Sequence variants of a minibinder against an ABC transporter domain

The target was an ABC transporter domain-containing protein from Pseudomonadota.

Target sequence: MNDVPGPAAAPPAPAIQVCDAAIGFGGRLLFSALSMQAPGGMTTCLLGPSGVGKSSLLRLIAGLLAGTGTVTADDGKPLSGRIAWMGQQDLLLPWASVLENVTLGVTLRGGRVGATERARAMALLNNVGLGDRAGDRPDALSGGMRQRAALARTLFEDRPIVLMDEPFSALDAITRLDMQDLAARLLCDRTVIMVTHDPMEALRLGHQVLVLTGSPARLSTPLTPAGDTPRPPDQHALLTQQGELLSRLRGGETAV

Starting binder sequence: MKTDELQLFNWARVSSKGKEMVKNVLRILKKFKDKKEALEFYEAVKEEYGSEDKYVKALKKELE

All structures and outcomes described here were predicted by computation, and none was measured in an assay.

(1) Where Val14→Asp was made, the binder's predicted affinity fell steeply. In the starting design, which remained the parent, this first-helix valine lay against target Leu64, Ile83 and Trp85. The variant could not be placed reliably on the target, probably because a carboxylate is costly to bury among nonpolar side chains.

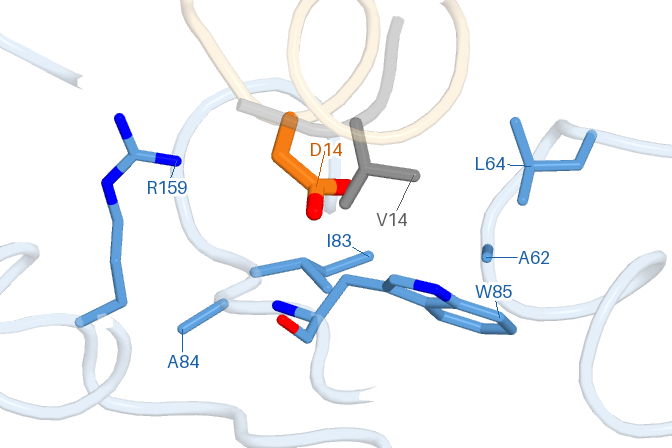
Val14→Asp laid onto the parent's pose near target Leu64, Ile83 and Trp85, with the old side chain gray, the new one orange and target residues blue. Throughout, dashed lines are the polar contacts of just the one model drawn; the text follows the consensus of the predictions, so the two can differ.

(2) Checked in silico, Gln7→Lys + Val14→Leu looked like a downgrade. The binder adopted a different pose, in which position 7 no longer held target Leu91 and position 14 had left target Leu64, Ile83 and Trp85. Leucine may have been too large for the valine's site, or lysine poorly suited to a nonpolar neighbour. The two effects were not separated, and neither mutation was kept.

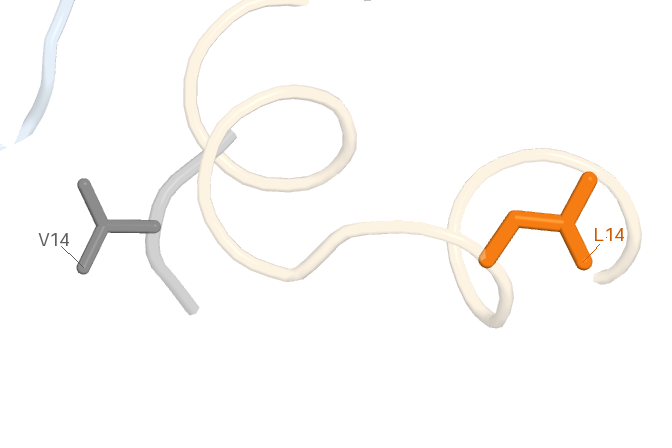
Val14→Leu, with the parent binder superimposed on the variant's pose.

(3) With Trp11→Tyr installed, the design was predicted to be an equivalent binder. The first-helix tryptophan had hydrogen-bonded to the backbone of target Trp85 and contacted Trp85, Leu104, Gly105, Leu108, Arg153 and Glu157. The smaller tyrosine gave up that bond and the Gly105 and Glu157 contacts, and the salt bridge from binder Glu48 to target Arg59 also disappeared. New hydrogen bonds may have compensated, joining the binder's Val14 backbone to target Arg159 and its Ser15 to target Arg109 and Glu157. The parent was retained.

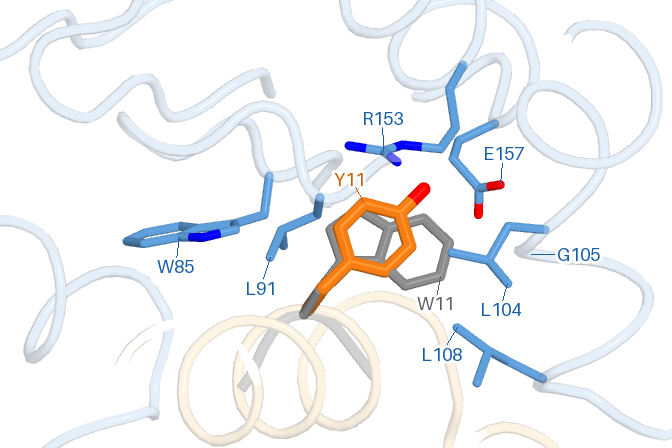
Trp11→Tyr among target Trp85, Leu104, Leu108, Arg153 and Glu157.

(4) Ser15→Thr gave a binder computed to be on par with the parent. At the end of the first helix, this residue's backbone kept its hydrogen bond to target Arg159 but lost the one to Arg109. Meanwhile, binder Trp11 reached target Leu91, and binder Val14 formed a main-chain hydrogen bond with target Gly81. The extra methyl group seemed to be tolerated, but the parent was not replaced.

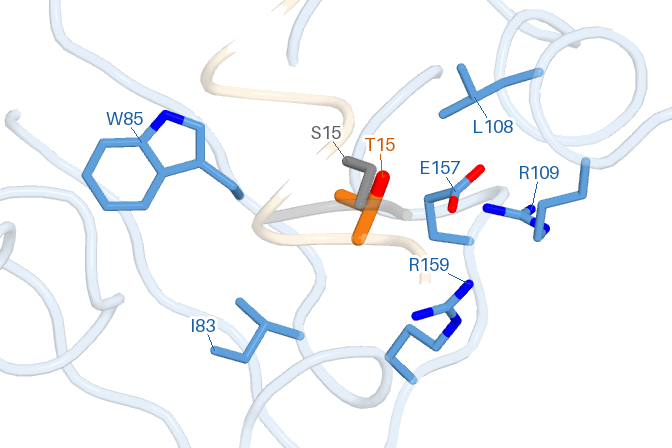
Ser15→Thr beside target Arg109, Glu157 and Arg159.

(5) Under Glu48→Asp, the modelled interface became much weaker. The third-helix glutamate had formed a salt bridge with target Arg59, whereas the variant had no dependable binding pose and was discarded. Aspartate carries the same charge with less reach, yet variant 3 had lost this bridge without a net penalty, so the contacts did not explain the size of the decline.

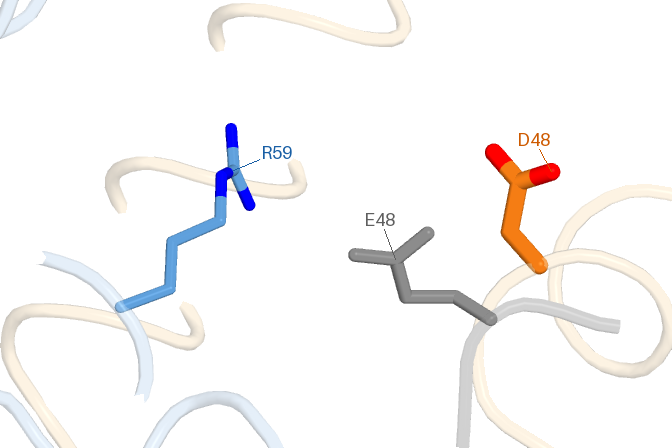
Glu48→Asp laid onto the parent's pose beside target Arg59.

(6) With Arg13→Tyr + Ser15→Thr, the binder appeared in the prediction to hold the target more tightly. Tyr13 rested on target Leu64, as the arginine had, and Thr15 again kept only the backbone bond to target Arg159. Binder Trp11 gained target Leu91, while binder Ser16 now touched and hydrogen-bonded to target Arg109. Because Ser15→Thr alone had been neutral, the gain probably depended on Tyr13, alone or with the threonine; an aromatic ring may cover a leucine better than a flexible, charged chain does. This variant became the parent.

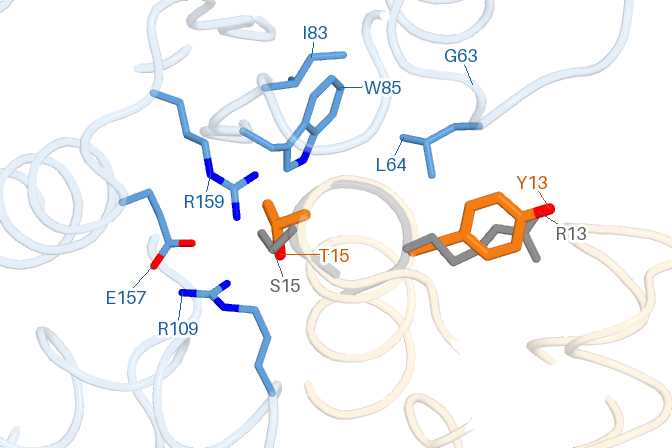
Arg13→Tyr + Ser15→Thr with target Leu64, Ile83, Trp85, Arg109 and Arg159.

(7) Where Leu8→Tyr + Asn24→His was introduced, predicted affinity declined. Binder Leu8 had only grazed the target, whereas Tyr8 pressed against target Leu93 and Leu104. On the second helix, His24 contacted target Leu108 and Gly110 but lacked the asparagine's hydrogen bond to the Leu108 backbone. Binder Trp11 also withdrew from target Gly105 and Glu157. Either crowding by the tyrosine or the missing bond could have been responsible, and the pair was dropped.

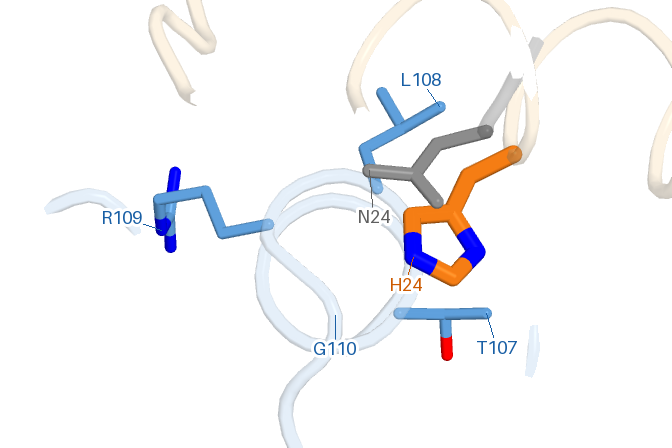
Asn24→His next to target Thr107, Leu108, Arg109 and Gly110.

(8) Checked in silico on the current parent, Trp11→Tyr looked like an upgrade. Tyrosine retained target Trp85, Leu91, Leu104 and Leu108, while giving up Gly105, Arg153, Glu157 and the bond to the Trp85 backbone. Binder Gln7 gained contact with target Gln89. The smaller ring may have let the helix settle more favorably on the nonpolar surface. Since the same mutation had been neutral in variant 3, its benefit apparently depended on Tyr13, Thr15 or both. It was carried forward.

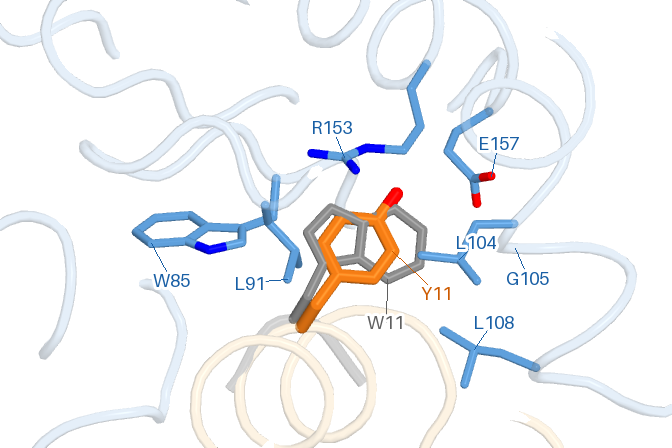
Trp11→Tyr surrounded by target Trp85, Leu91, Leu104 and Leu108.

(9) With Asp4→Ile installed, the design was predicted to be a superior binder. Near the start of the first helix, aspartate had merely brushed target Leu91 and Pro94, whereas isoleucine sat against Leu91, Leu93 and Pro94. Hydrogen bonds also formed from the binder's Lys2 backbone to target Gln89 and from its Gln7 to the target's Leu91 backbone. Replacing a charge with a branched hydrocarbon probably anchored this end of the helix on a hydrophobic loop. The variant became the parent.

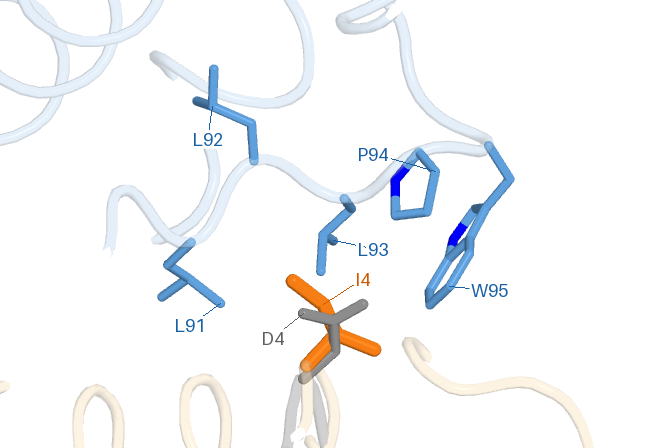
Asp4→Ile facing target Leu91, Leu93 and Pro94.

(10) Met1→Trp + Tyr11→Trp gave a binder expected to be looser than the parent. Trp11 recovered its wider contacts and its bond to the target's Trp85 backbone. At the binder's N-terminus, however, Trp1 did not keep the methionine's contact with target Gln89, Lys2 lost its bond to that residue, and Ile4 left target Pro94. Variant 8 suggested that restoring Trp11 contributed, although Trp1 may also have done so. Both mutations were set aside.

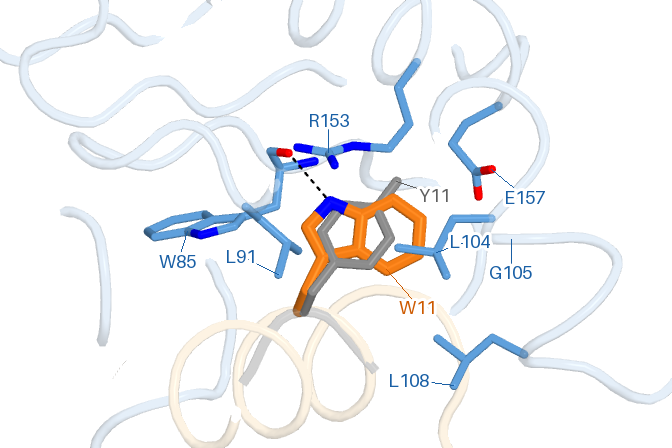
Tyr11→Trp among target Trp85, Leu91, Leu104, Leu108, Arg153 and Glu157.

(11) Under Leu8→Phe, the computed interface became far weaker. In this parent, Leu8 lay against target Leu104 and Leu108, and phenylalanine kept both partners. The pose nevertheless shifted, separating binder Ile4 from target Leu91 and Leu93 and breaking the bond from binder Lys2 to target Gln89. The rigid ring may have acted as a wedge, a reading also compatible with Tyr8 in variant 7. Leucine was retained.

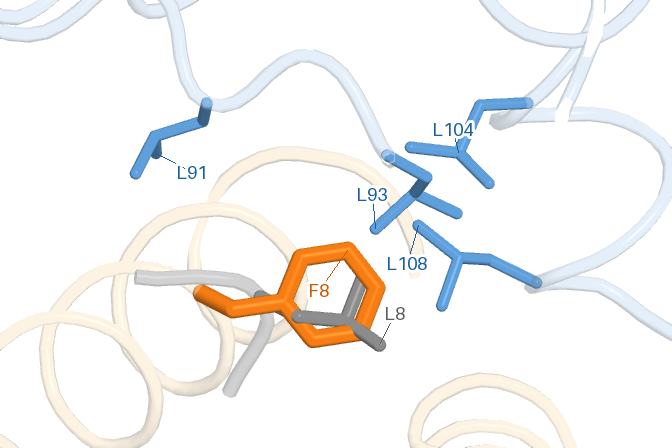
Leu8→Phe near target Leu91, Leu93, Leu104 and Leu108.

(12) With Ala12→Ser, the modelled binder appeared to bind much less tightly. The first-helix alanine had touched target Leu108, but serine made no lasting contact and the binder took up a different pose. A hydroxyl was probably unfavorable at this nonpolar site, and serine also supports helices less well. The parent was unchanged.

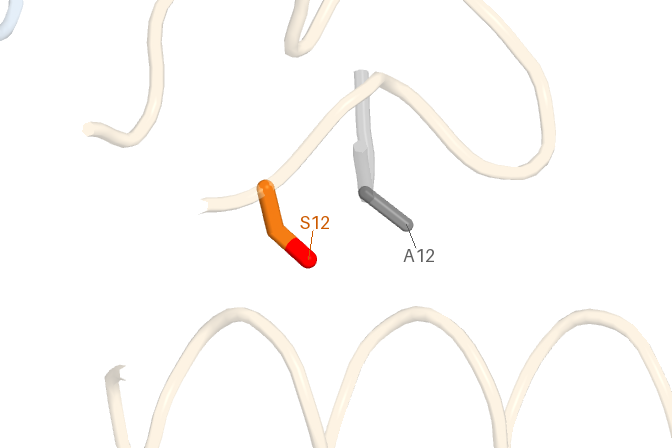
Ala12→Ser, with the parent binder superimposed on the variant's pose.

(13) Where Gln7→Val + Tyr13→Gln was made, predicted affinity dropped sharply. No reliable pose emerged, so only the parent's contacts could be interpreted. Binder Gln7 had touched target Gln89 and Leu91 and hydrogen-bonded to the Leu91 backbone, a bond that a valine side chain cannot make. Glutamine at position 13 removed the ring covering target Leu64. Either loss might have mattered, and the variant was rejected.

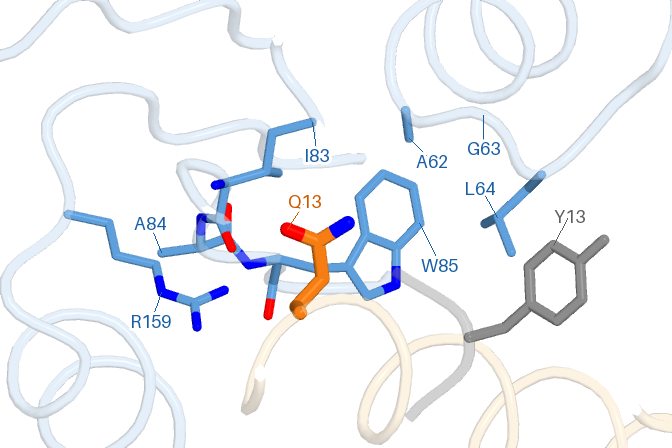
Tyr13→Gln laid onto the parent's pose near target Ala62, Gly63 and Leu64.

(14) Checked in silico, Lys2→Ser + Tyr13→Asp looked like a severe downgrade. Ser2 lacked the backbone bond to target Gln89, and Asp13 left target Leu64 for a marginal contact with Arg159. In the shifted pose, binder Ile4 lost target Pro94 and binder Tyr49 lost target Leu64, although binder Glu48 again paired with target Arg59. A charge beside Leu64 was a plausible cause, but it was not tested alone. Neither mutation was kept.

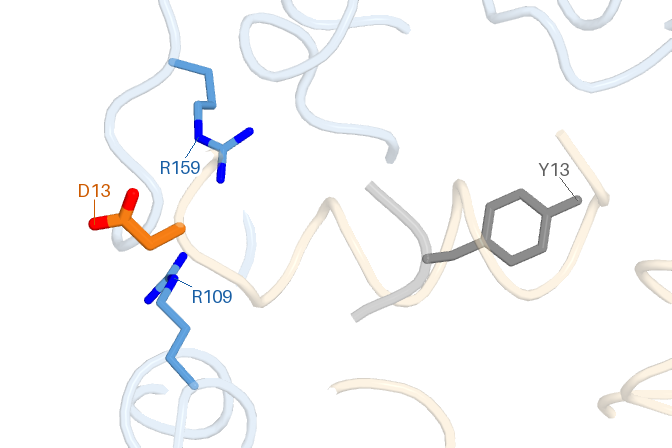
Tyr13→Asp near target Arg109 and Arg159, with the parent binder laid onto the variant's pose.

(15) With Ile28→Ala installed, the design was predicted to bind about as well as the parent. Shortening this second-helix side chain removed contacts with target Leu104, Thr107 and Leu108, but its backbone still hydrogen-bonded to target Trp95, which binder Lys30 now also touched. The lost packing was presumably dispensable or offset by the new contact. The parent kept its isoleucine.

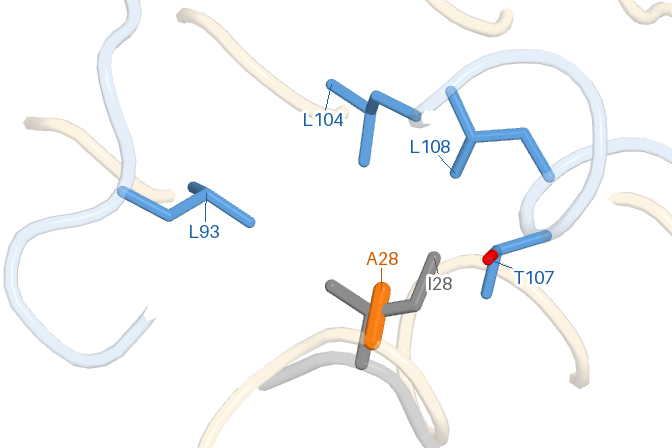
Ile28→Ala opposite target Leu93, Leu104, Thr107 and Leu108.

(16) Arg27→Thr gave a binder computed to be far looser than the parent. Neither residue made a persistent target contact, yet the pose shifted, parting binder Ile4 from target Pro94 and binder Tyr49 from target Leu64. Direct contacts therefore offered no explanation, although the β-branched threonine may have disturbed the second helix. The mutation was not adopted.

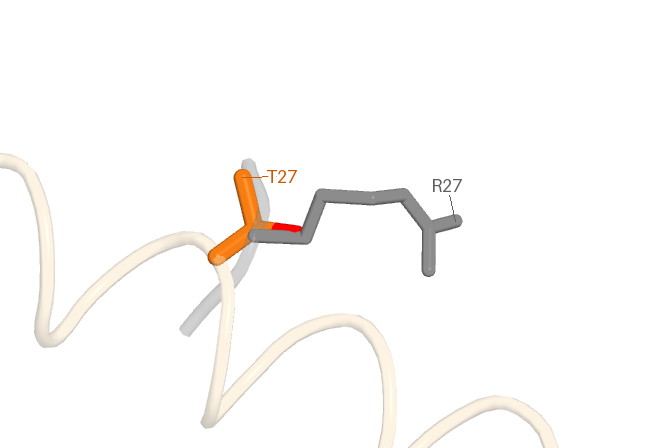
Arg27→Thr, with the parent binder superimposed on the variant's pose.

The best design overall was variant 9, which carried Asp4→Ile + Trp11→Tyr + Arg13→Tyr + Ser15→Thr. Its interface was modelled with confidence, and it was predicted to bind far better than the starting design.

Final binder sequence: MKTIELQLFNYAYVTSKGKEMVKNVLRILKKFKDKKEALEFYEAVKEEYGSEDKYVKALKKELE

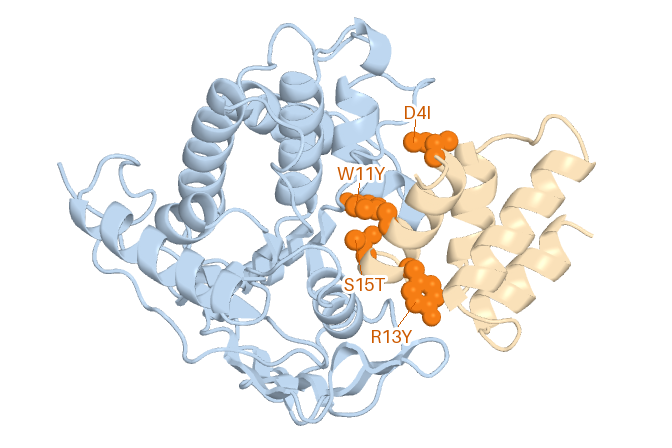
The final complex, with the target pale blue, the binder pale orange and the side chains that differ from the start shown as orange spheres.

Taken together, the predictions favored a binder whose first helix laid closely fitted, largely nonpolar side chains along the target. This meant isoleucine at position 4 against target Leu91, Leu93 and Pro94, leucine at 8 and alanine at 12 against target Leu108, and valine at 14 against target Ala62, Leu64, Ile83 and Trp85. Aromatic rings suited position 13, over target Leu64, and position 11, between target Trp85 and the nearby leucines, where tyrosine surpassed tryptophan only once Tyr13 and Thr15 were present. Around this core, the favored design used polar Gln7, Ser16 and Asn24 to hydrogen-bond to target Leu91, Arg109 and Leu108, respectively. Position 15 accepted serine or threonine, and position 28 isoleucine or alanine.

The predictions disfavored aspartate at binder positions 4 and 14, a hydroxyl at 12 and an aromatic ring at 8; paired mutations also cast doubt on glutamine or aspartate at 13. Finally, they favored keeping binder Arg27 and Glu48, even though neither held a steady target contact in the final complex.